Engineer: The target is a protein of the Dopa 4,5-dioxygenase family, from Alphaproteobacteria.

Its sequence is: MKKNLSLLEKPVFRSIKDIKSYHVHIYYDGSTKTYAASLRKRLSDLFSSEIEVGRWRDKAPQGPHPVSHYQVAFPVKIFNKIVPFLALNRGNLNILLHPNTGDGLEDHTTNVMWIGPSLDLEISALK

The starting minibinder is: MTLLEQMRAALRRADFDRFLDLHIAFMRSPDYGDPEAKAEFLRLVDRFSAQDNAAREARGNHV

Folding the sequences together gives this model.
């Protein structure tokens, strides 16, 4: 007998049209902040009006973010440019990448990607 | 005029692009190996990020 097939019904795949945009969070500490600053300037120079570079979140924790970071918001259309750039130029930084689907909790848990090593997010800070 | 003095002056003018160019130059200089100079440099980088935030907030930028 097929074991628990009702629990393993054919998957329903979500449309990538649910993704409205992306965020990256670029994490740093006292020893890596200067590199993060150089990366932030380079991203602004390369992608200019296509991205929105957030404020320095020097004080941690902040929301779900356990260490200092800044956010970069970008549209779907430059994913294939900015994400490979970050993959090659991460250095020693941790970088969170997530879509924006309208569900912030899901986007920071189920839908999250990491460029480099992950960090433990404070999920309880998301409502 | 030292790189640190130039970096302080750039912050007083809110010339953040100039500050970042000078910060790269400082990291390439022999003073990056001097503990007192490096400690001041790191304090200036922290002042820079606070000032950059304040300038963005004055423009209504909240990201």

Analyst: Every structure and binding outcome here is a prediction, computed rather than measured.

Engineer: Does D46W+R56W make this a weaker binder?

Analyst: Yes, it is predicted to be weaker, so the starting design remains our template. Binder D46 trades a salt bridge with target K33 for packing against K33 and D58. Binder W56 keeps the hydrogen bond to the target's V53 backbone, but binder V63 loses its backbone bond to target R55. Either loss could contribute.

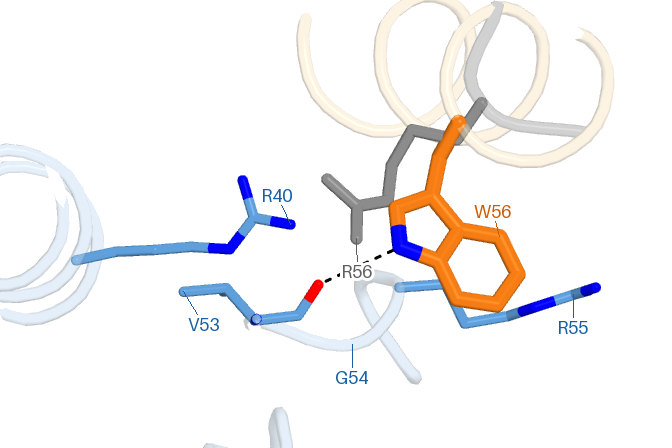
R56W beside target R40, V53, G54 and R55, with the old side chain gray, the new one orange and target residues blue. Dashes in these pictures mark polar contacts in a single prediction; the description keeps to bonds found in a majority of the models.

Engineer: Is the D52E+E57D+V63R mutant worse at binding than the template?

Analyst: No, it is predicted to be better, and it becomes the template. Binder E52 preserves the salt bridge to target R40 and the contacts with target W56, while binder D57 still pairs with target R55. Binder R63 keeps its backbone bond and exchanges packing on target E52 and G54 for a hydrogen bond to target Q71. The longer reach at 52 or 63 may help, but neither change is isolated.

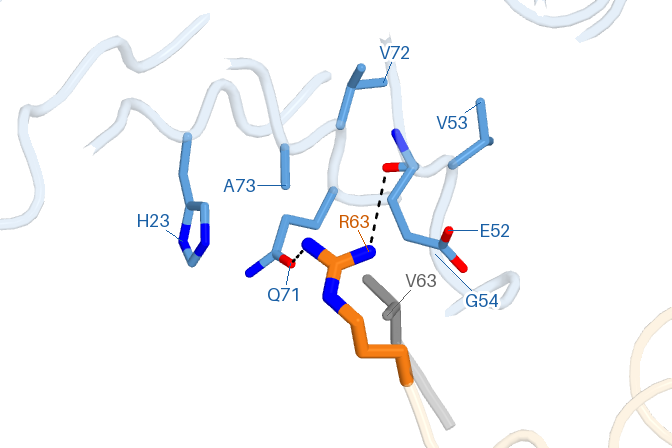
V63R among target residues including E52, G54 and Q71.

Engineer: Is D17S likely to strengthen binding?

Analyst: No, it is predicted to be neutral, and the template stays. Aspartate and serine both only graze target K41 from the binder's second helix, so there seems little to lose.

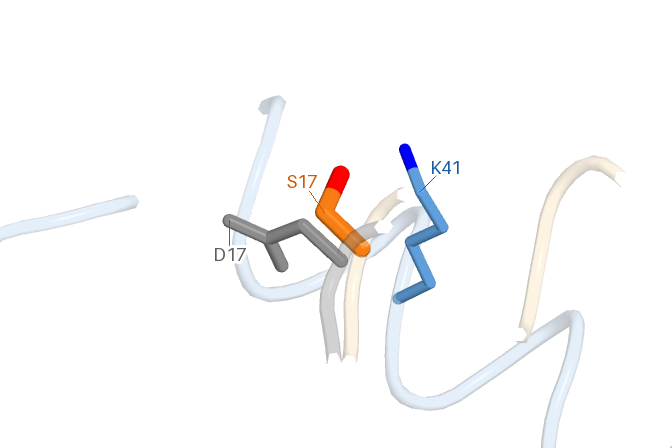
D17S with target K41.

Engineer: Does V45T+E52W+R56S weaken binding?

Analyst: Yes, greatly in the prediction, so it is dropped. On the binder's third helix, T45 still rests against target K33. Binder W52 lies against target R40 and W56 but forfeits the salt bridge and hydrogen bond, and binder S56 lets go of target V53, G54 and R55. Binder H23 also loses its bond to target T34. Bulk apparently cannot replace these polar links.

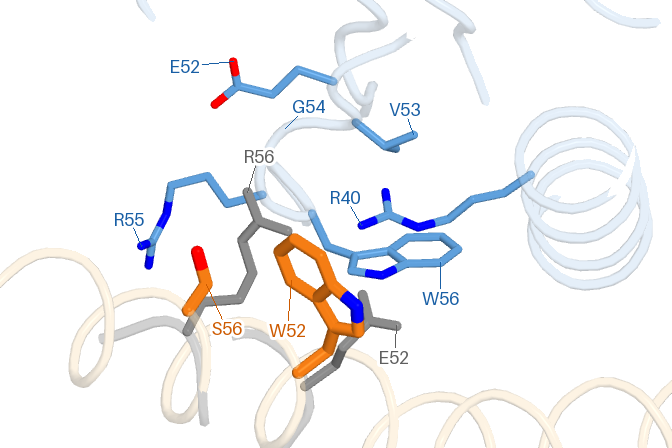
E52W+R56S with target R40 and the stretch from E52 to W56.

Engineer: Is R56K worse than the template?

Analyst: No, its modelled binding is equivalent, and the template keeps arginine. Lysine retains the bond to the target's V53 backbone and the packing on G54 and R55. It also replaces a close approach to positive target R40 with a salt bridge to target E52, for no evident gain. Reaching the backbone may matter more than that pairing.

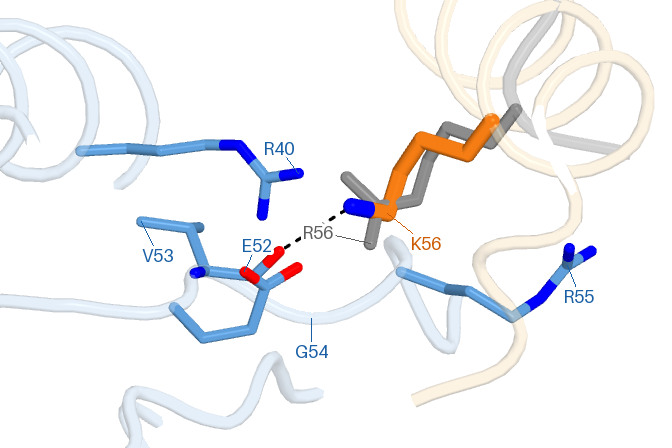
R56K with target R40, E52, V53, G54 and R55.

Engineer: Is Y32K likely to improve binding?

Analyst: No, the prediction is about the same, so it is not kept. This binder loop position gives up a glancing contact with target T34, and binder M27 slips off T34 too, without apparent cost.

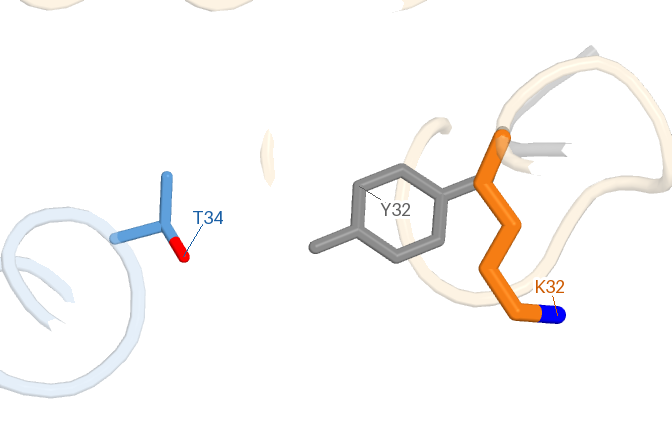
Y32K with target T34.

Engineer: Does H23Y+M27S+F41S make the binder weaker?

Analyst: Yes, predicted binding falls, and the template stands. Binder Y23 rests on target T34 but lacks histidine's bond to that backbone and its packing on target A37 and S38. The small serines at binder 27 and 41 lose touch with T34. Together, the changes probably loosen the hold on this target helix.

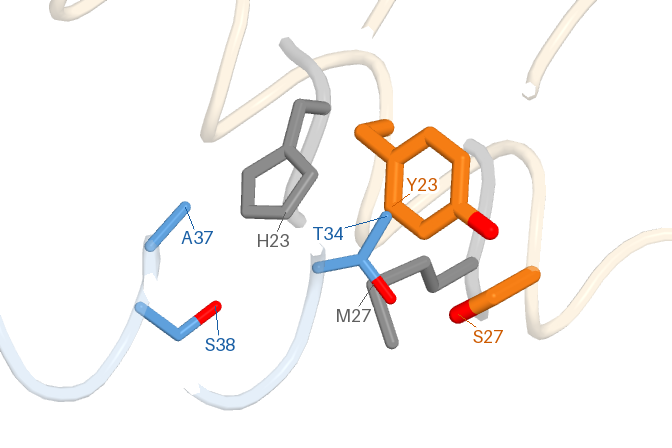
H23Y+M27S with target T34, A37 and S38.

Engineer: Is the R56D+R63V mutant worse at binding?

Analyst: Yes, it is computed to be worse and is set aside. Binder D56 only brushes target R40, despite their opposite charges, and loses the contacts with target V53, G54 and R55, plausibly because it is too short. Binder V63 keeps the backbone bond to target R55 but has no polar side chain to bond with target Q71.

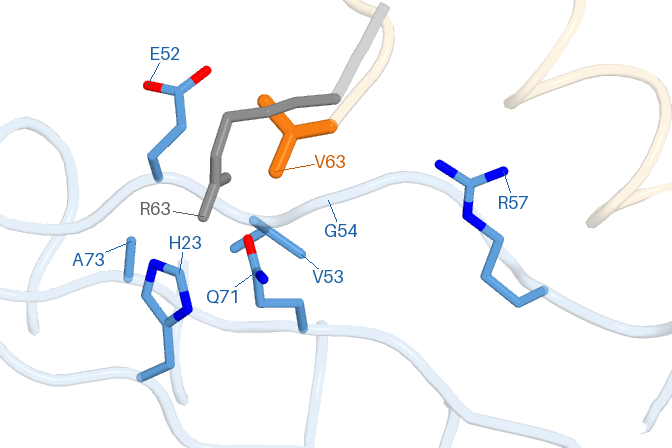
R63V among target residues including E52, G54 and Q71.

Engineer: Is D21N+F41L+F48L likely to strengthen binding?

Analyst: No, it is expected to weaken it, so the template is unchanged. At binder 21, a salt bridge with target K41 becomes a hydrogen bond. Binder L41 still meets target T34, but binder L48 hardly reaches target W56, where phenylalanine offers a broad ring. Binder H23 loses its bond to T34, and binder M27 its packing there. The cost could be spread across these losses.

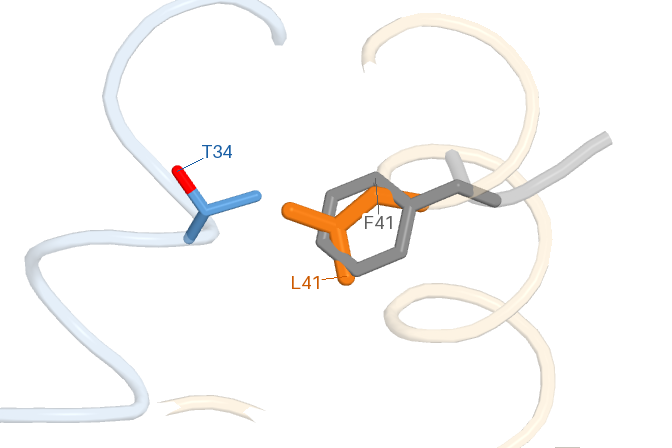
F41L with target T34.

Engineer: Does L20W+E52M+R56Q weaken binding?

Analyst: Yes, it is predicted to be far weaker and is discarded. Binder W20 covers target A37 as well as K41, but uncharged binder M52 loses the bonds to target R40 and W56. Binder Q56 merely skims the target loop, and binder F48 comes away from target W56. The damage probably centres on 52 and 56.

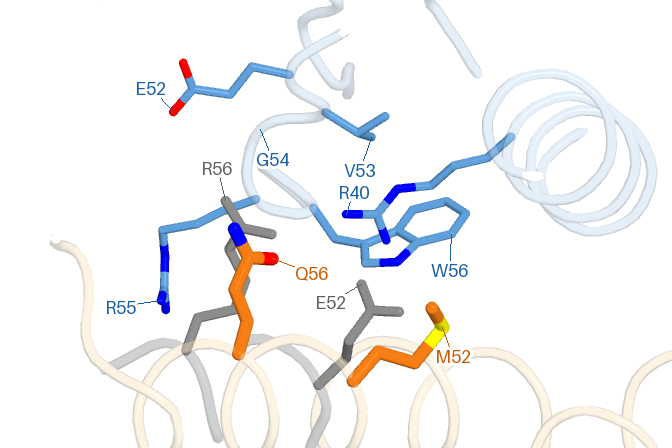
E52M+R56Q with target R40 and residues E52 through W56.

Engineer: Is V45L+R63L worse than the template?

Analyst: No, predicted binding is equivalent, and neither change is carried forward. Binder L45 reaches target T34 as well as K33, while binder H23 leaves target S38. Binder L63 swaps the bond to target Q71 for packing on target E52 and G54, keeping its backbone bond. The gains and losses may cancel.

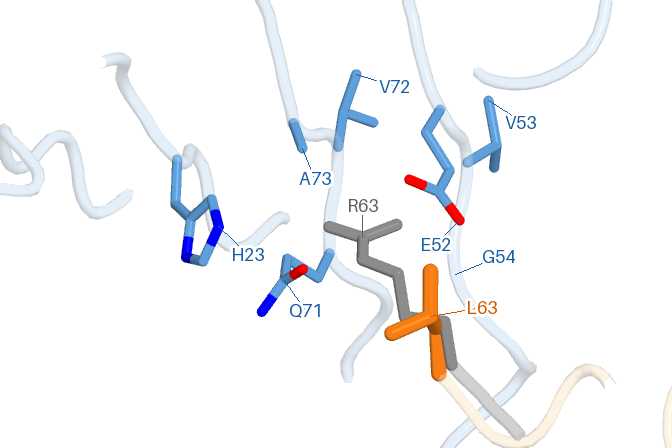
R63L among target residues including E52, G54 and Q71.

Engineer: Is H23N+A37L likely to tighten binding?

Analyst: Yes, the prediction improves, making this the new template. Binder N23 keeps the bond to the target's T34 backbone and replaces packing on target A37 and S38 with a hydrogen bond to S38. Binder L20 now meets target A37, and binder I24 meets target S38. Binder position 37 has no lasting target contact before or after, so the compact amide at 23 is the likelier cause, though it is not tested alone.

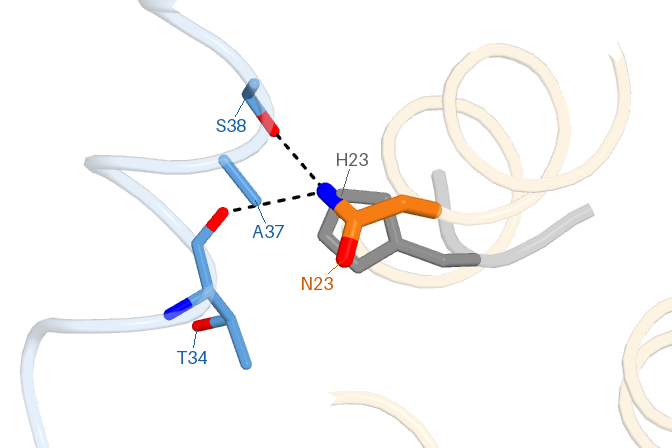
H23N with target T34, A37 and S38.

Engineer: Does R56P+D57S make this a weaker binder?

Analyst: Yes, much weaker as modelled, so the template holds. Binder P56 loses the hold on target V53, G54 and R55, and binder S57 loses the salt bridge to R55. Proline also lacks a backbone amide hydrogen and may distort the third helix.

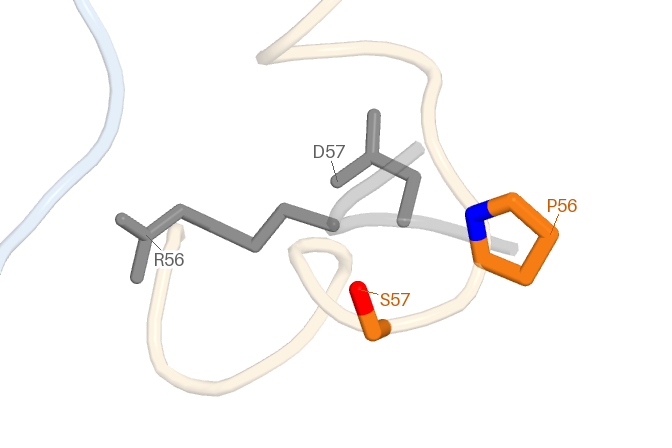
R56P+D57S, with the old binder laid onto the new pose and no target residue near enough to draw.

Engineer: Is the I24N+M27V+R63Y mutant worse at binding?

Analyst: No, it is predicted to be on a par, and is not adopted. Binder N24 trades packing on target S38 and K41 for a hydrogen bond to S38. Binder V27 reaches target T34 but no longer Y35, and binder V45 leaves T34. Binder R63 is only loosely engaged in this template, whereas Y63 lies along target E52 to G54 and bonds to target Q71 and the R55 backbone. A snugger tail may offset the lost packing.

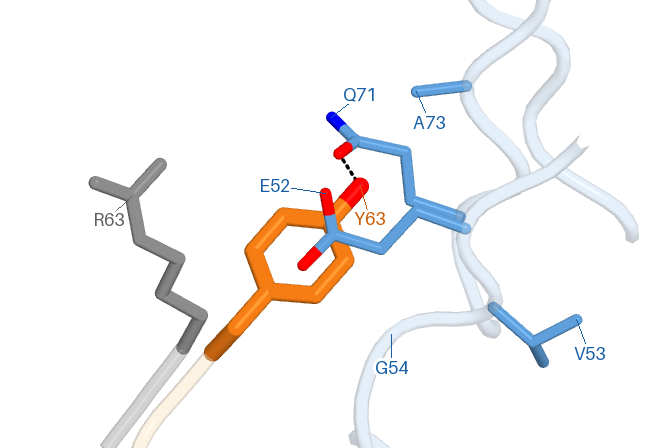
R63Y with target E52, V53, G54, Q71 and A73.

Engineer: Is M27S+R56E likely to strengthen binding?

Analyst: No, it is predicted to weaken it sharply, and is dropped. Binder S27 loses methionine's packing on target T34 and Y35, and binder E56 makes no lasting contact. An acid might seem suited to nearby target R40 and R55, but any relief from repulsion appears outweighed by losing contact with both the target's helix and its loop.

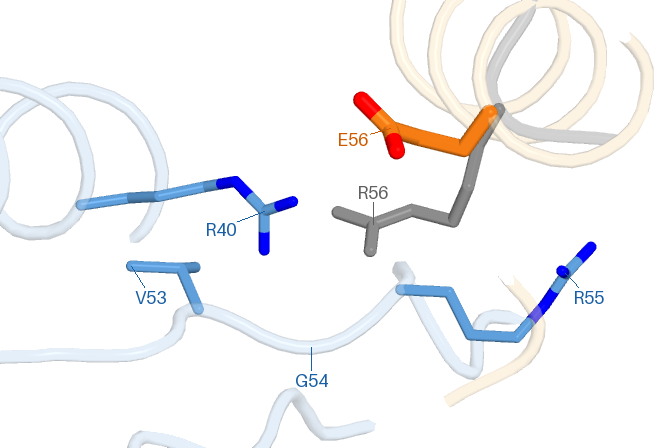
R56E with target R40, V53, G54 and R55.

Engineer: Does R63K weaken binding?

Analyst: No, computed binding is essentially unchanged, and arginine stays. Binder K63 makes the backbone bond to target R55, where the template's arginine only grazes target E52, R55 and R57. That bond needs no particular side chain, which may explain the tolerance here.

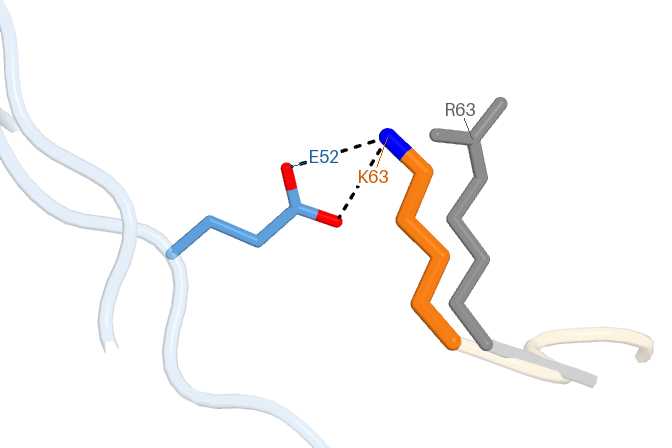
R63K with target E52.

Engineer: Is H62V worse than the template?

Analyst: No, it is equivalent in the prediction, so histidine remains. In the binder's tail, H62 just brushes target R55 and valine has no stable contact, suggesting that this side chain contributes little.

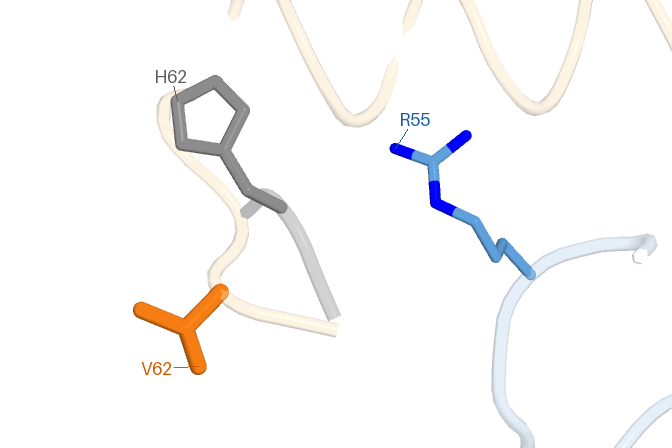
H62V with target R55.

Engineer: Is L20G likely to strengthen binding?

Analyst: Yes, it is predicted to, and it becomes the template. In the binder's second helix, leucine lies against target A37 and K41, while glycine scarcely reaches K41. Elsewhere, binder L42 gains packing on target T34. Removing bulk may let the helices settle differently, but the local contacts do not explain the gain.

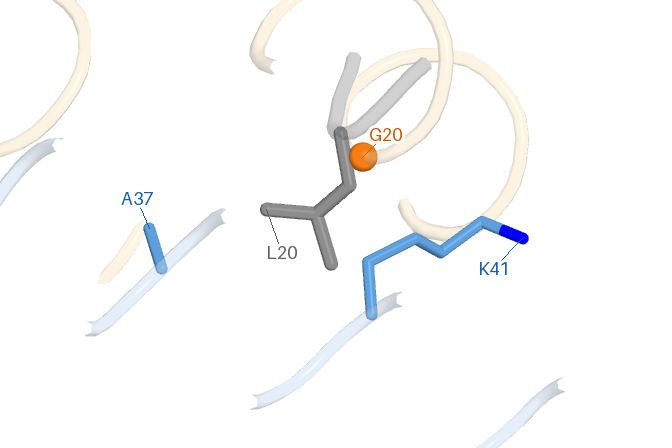
L20G with target A37 and K41.

Engineer: Which design is best overall?

Analyst: The one carrying L20G+H23N+A37L+D52E+E57D+V63R, which is predicted to bind far better than the start, with a confidently modelled interface.

Its sequence is: MTLLEQMRAALRRADFDRFGDLNIAFMRSPDYGDPELKAEFLRLVDRFSAQENAARDARGNHR

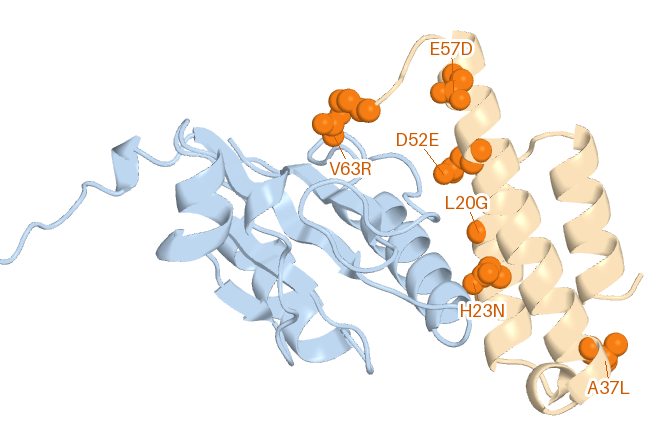
The whole final complex, with the target pale blue, the binder pale orange and side chains that differ from the start as orange spheres.

Engineer: What does this target want from a binder?

Analyst: Around target R40 and the loop from V53 to D58, the predictions favor polar links from the binder's third helix. They favor an acid at binder 52 for target R40 and W56, and a long, positive arginine or lysine at 56 to reach the target's V53 backbone. An acid at binder 57 pairs with target R55, while the binder's aromatic F48 and polar S49 and N53 gather around target W56.

Along the target helix from K33 to K41, the predictions favor a compact hydrogen-bonding residue at binder 23 and glycine over leucine at 20. Binder I24, M27, F41, L42 and V45 supply hydrophobic packing, mostly around target T34. Binder D46 pairs with target K33, and binder D17 and D21 with target K41.

Binder 17, 32, 62 and 63 appear tolerant of the changes tried. The designs predicted to bind worse replace the acid at 52 with a hydrophobic residue, put anything tried other than arginine or lysine at 56, or shrink several packing side chains together. Those changes all come in combinations, so their individual costs remain uncertain.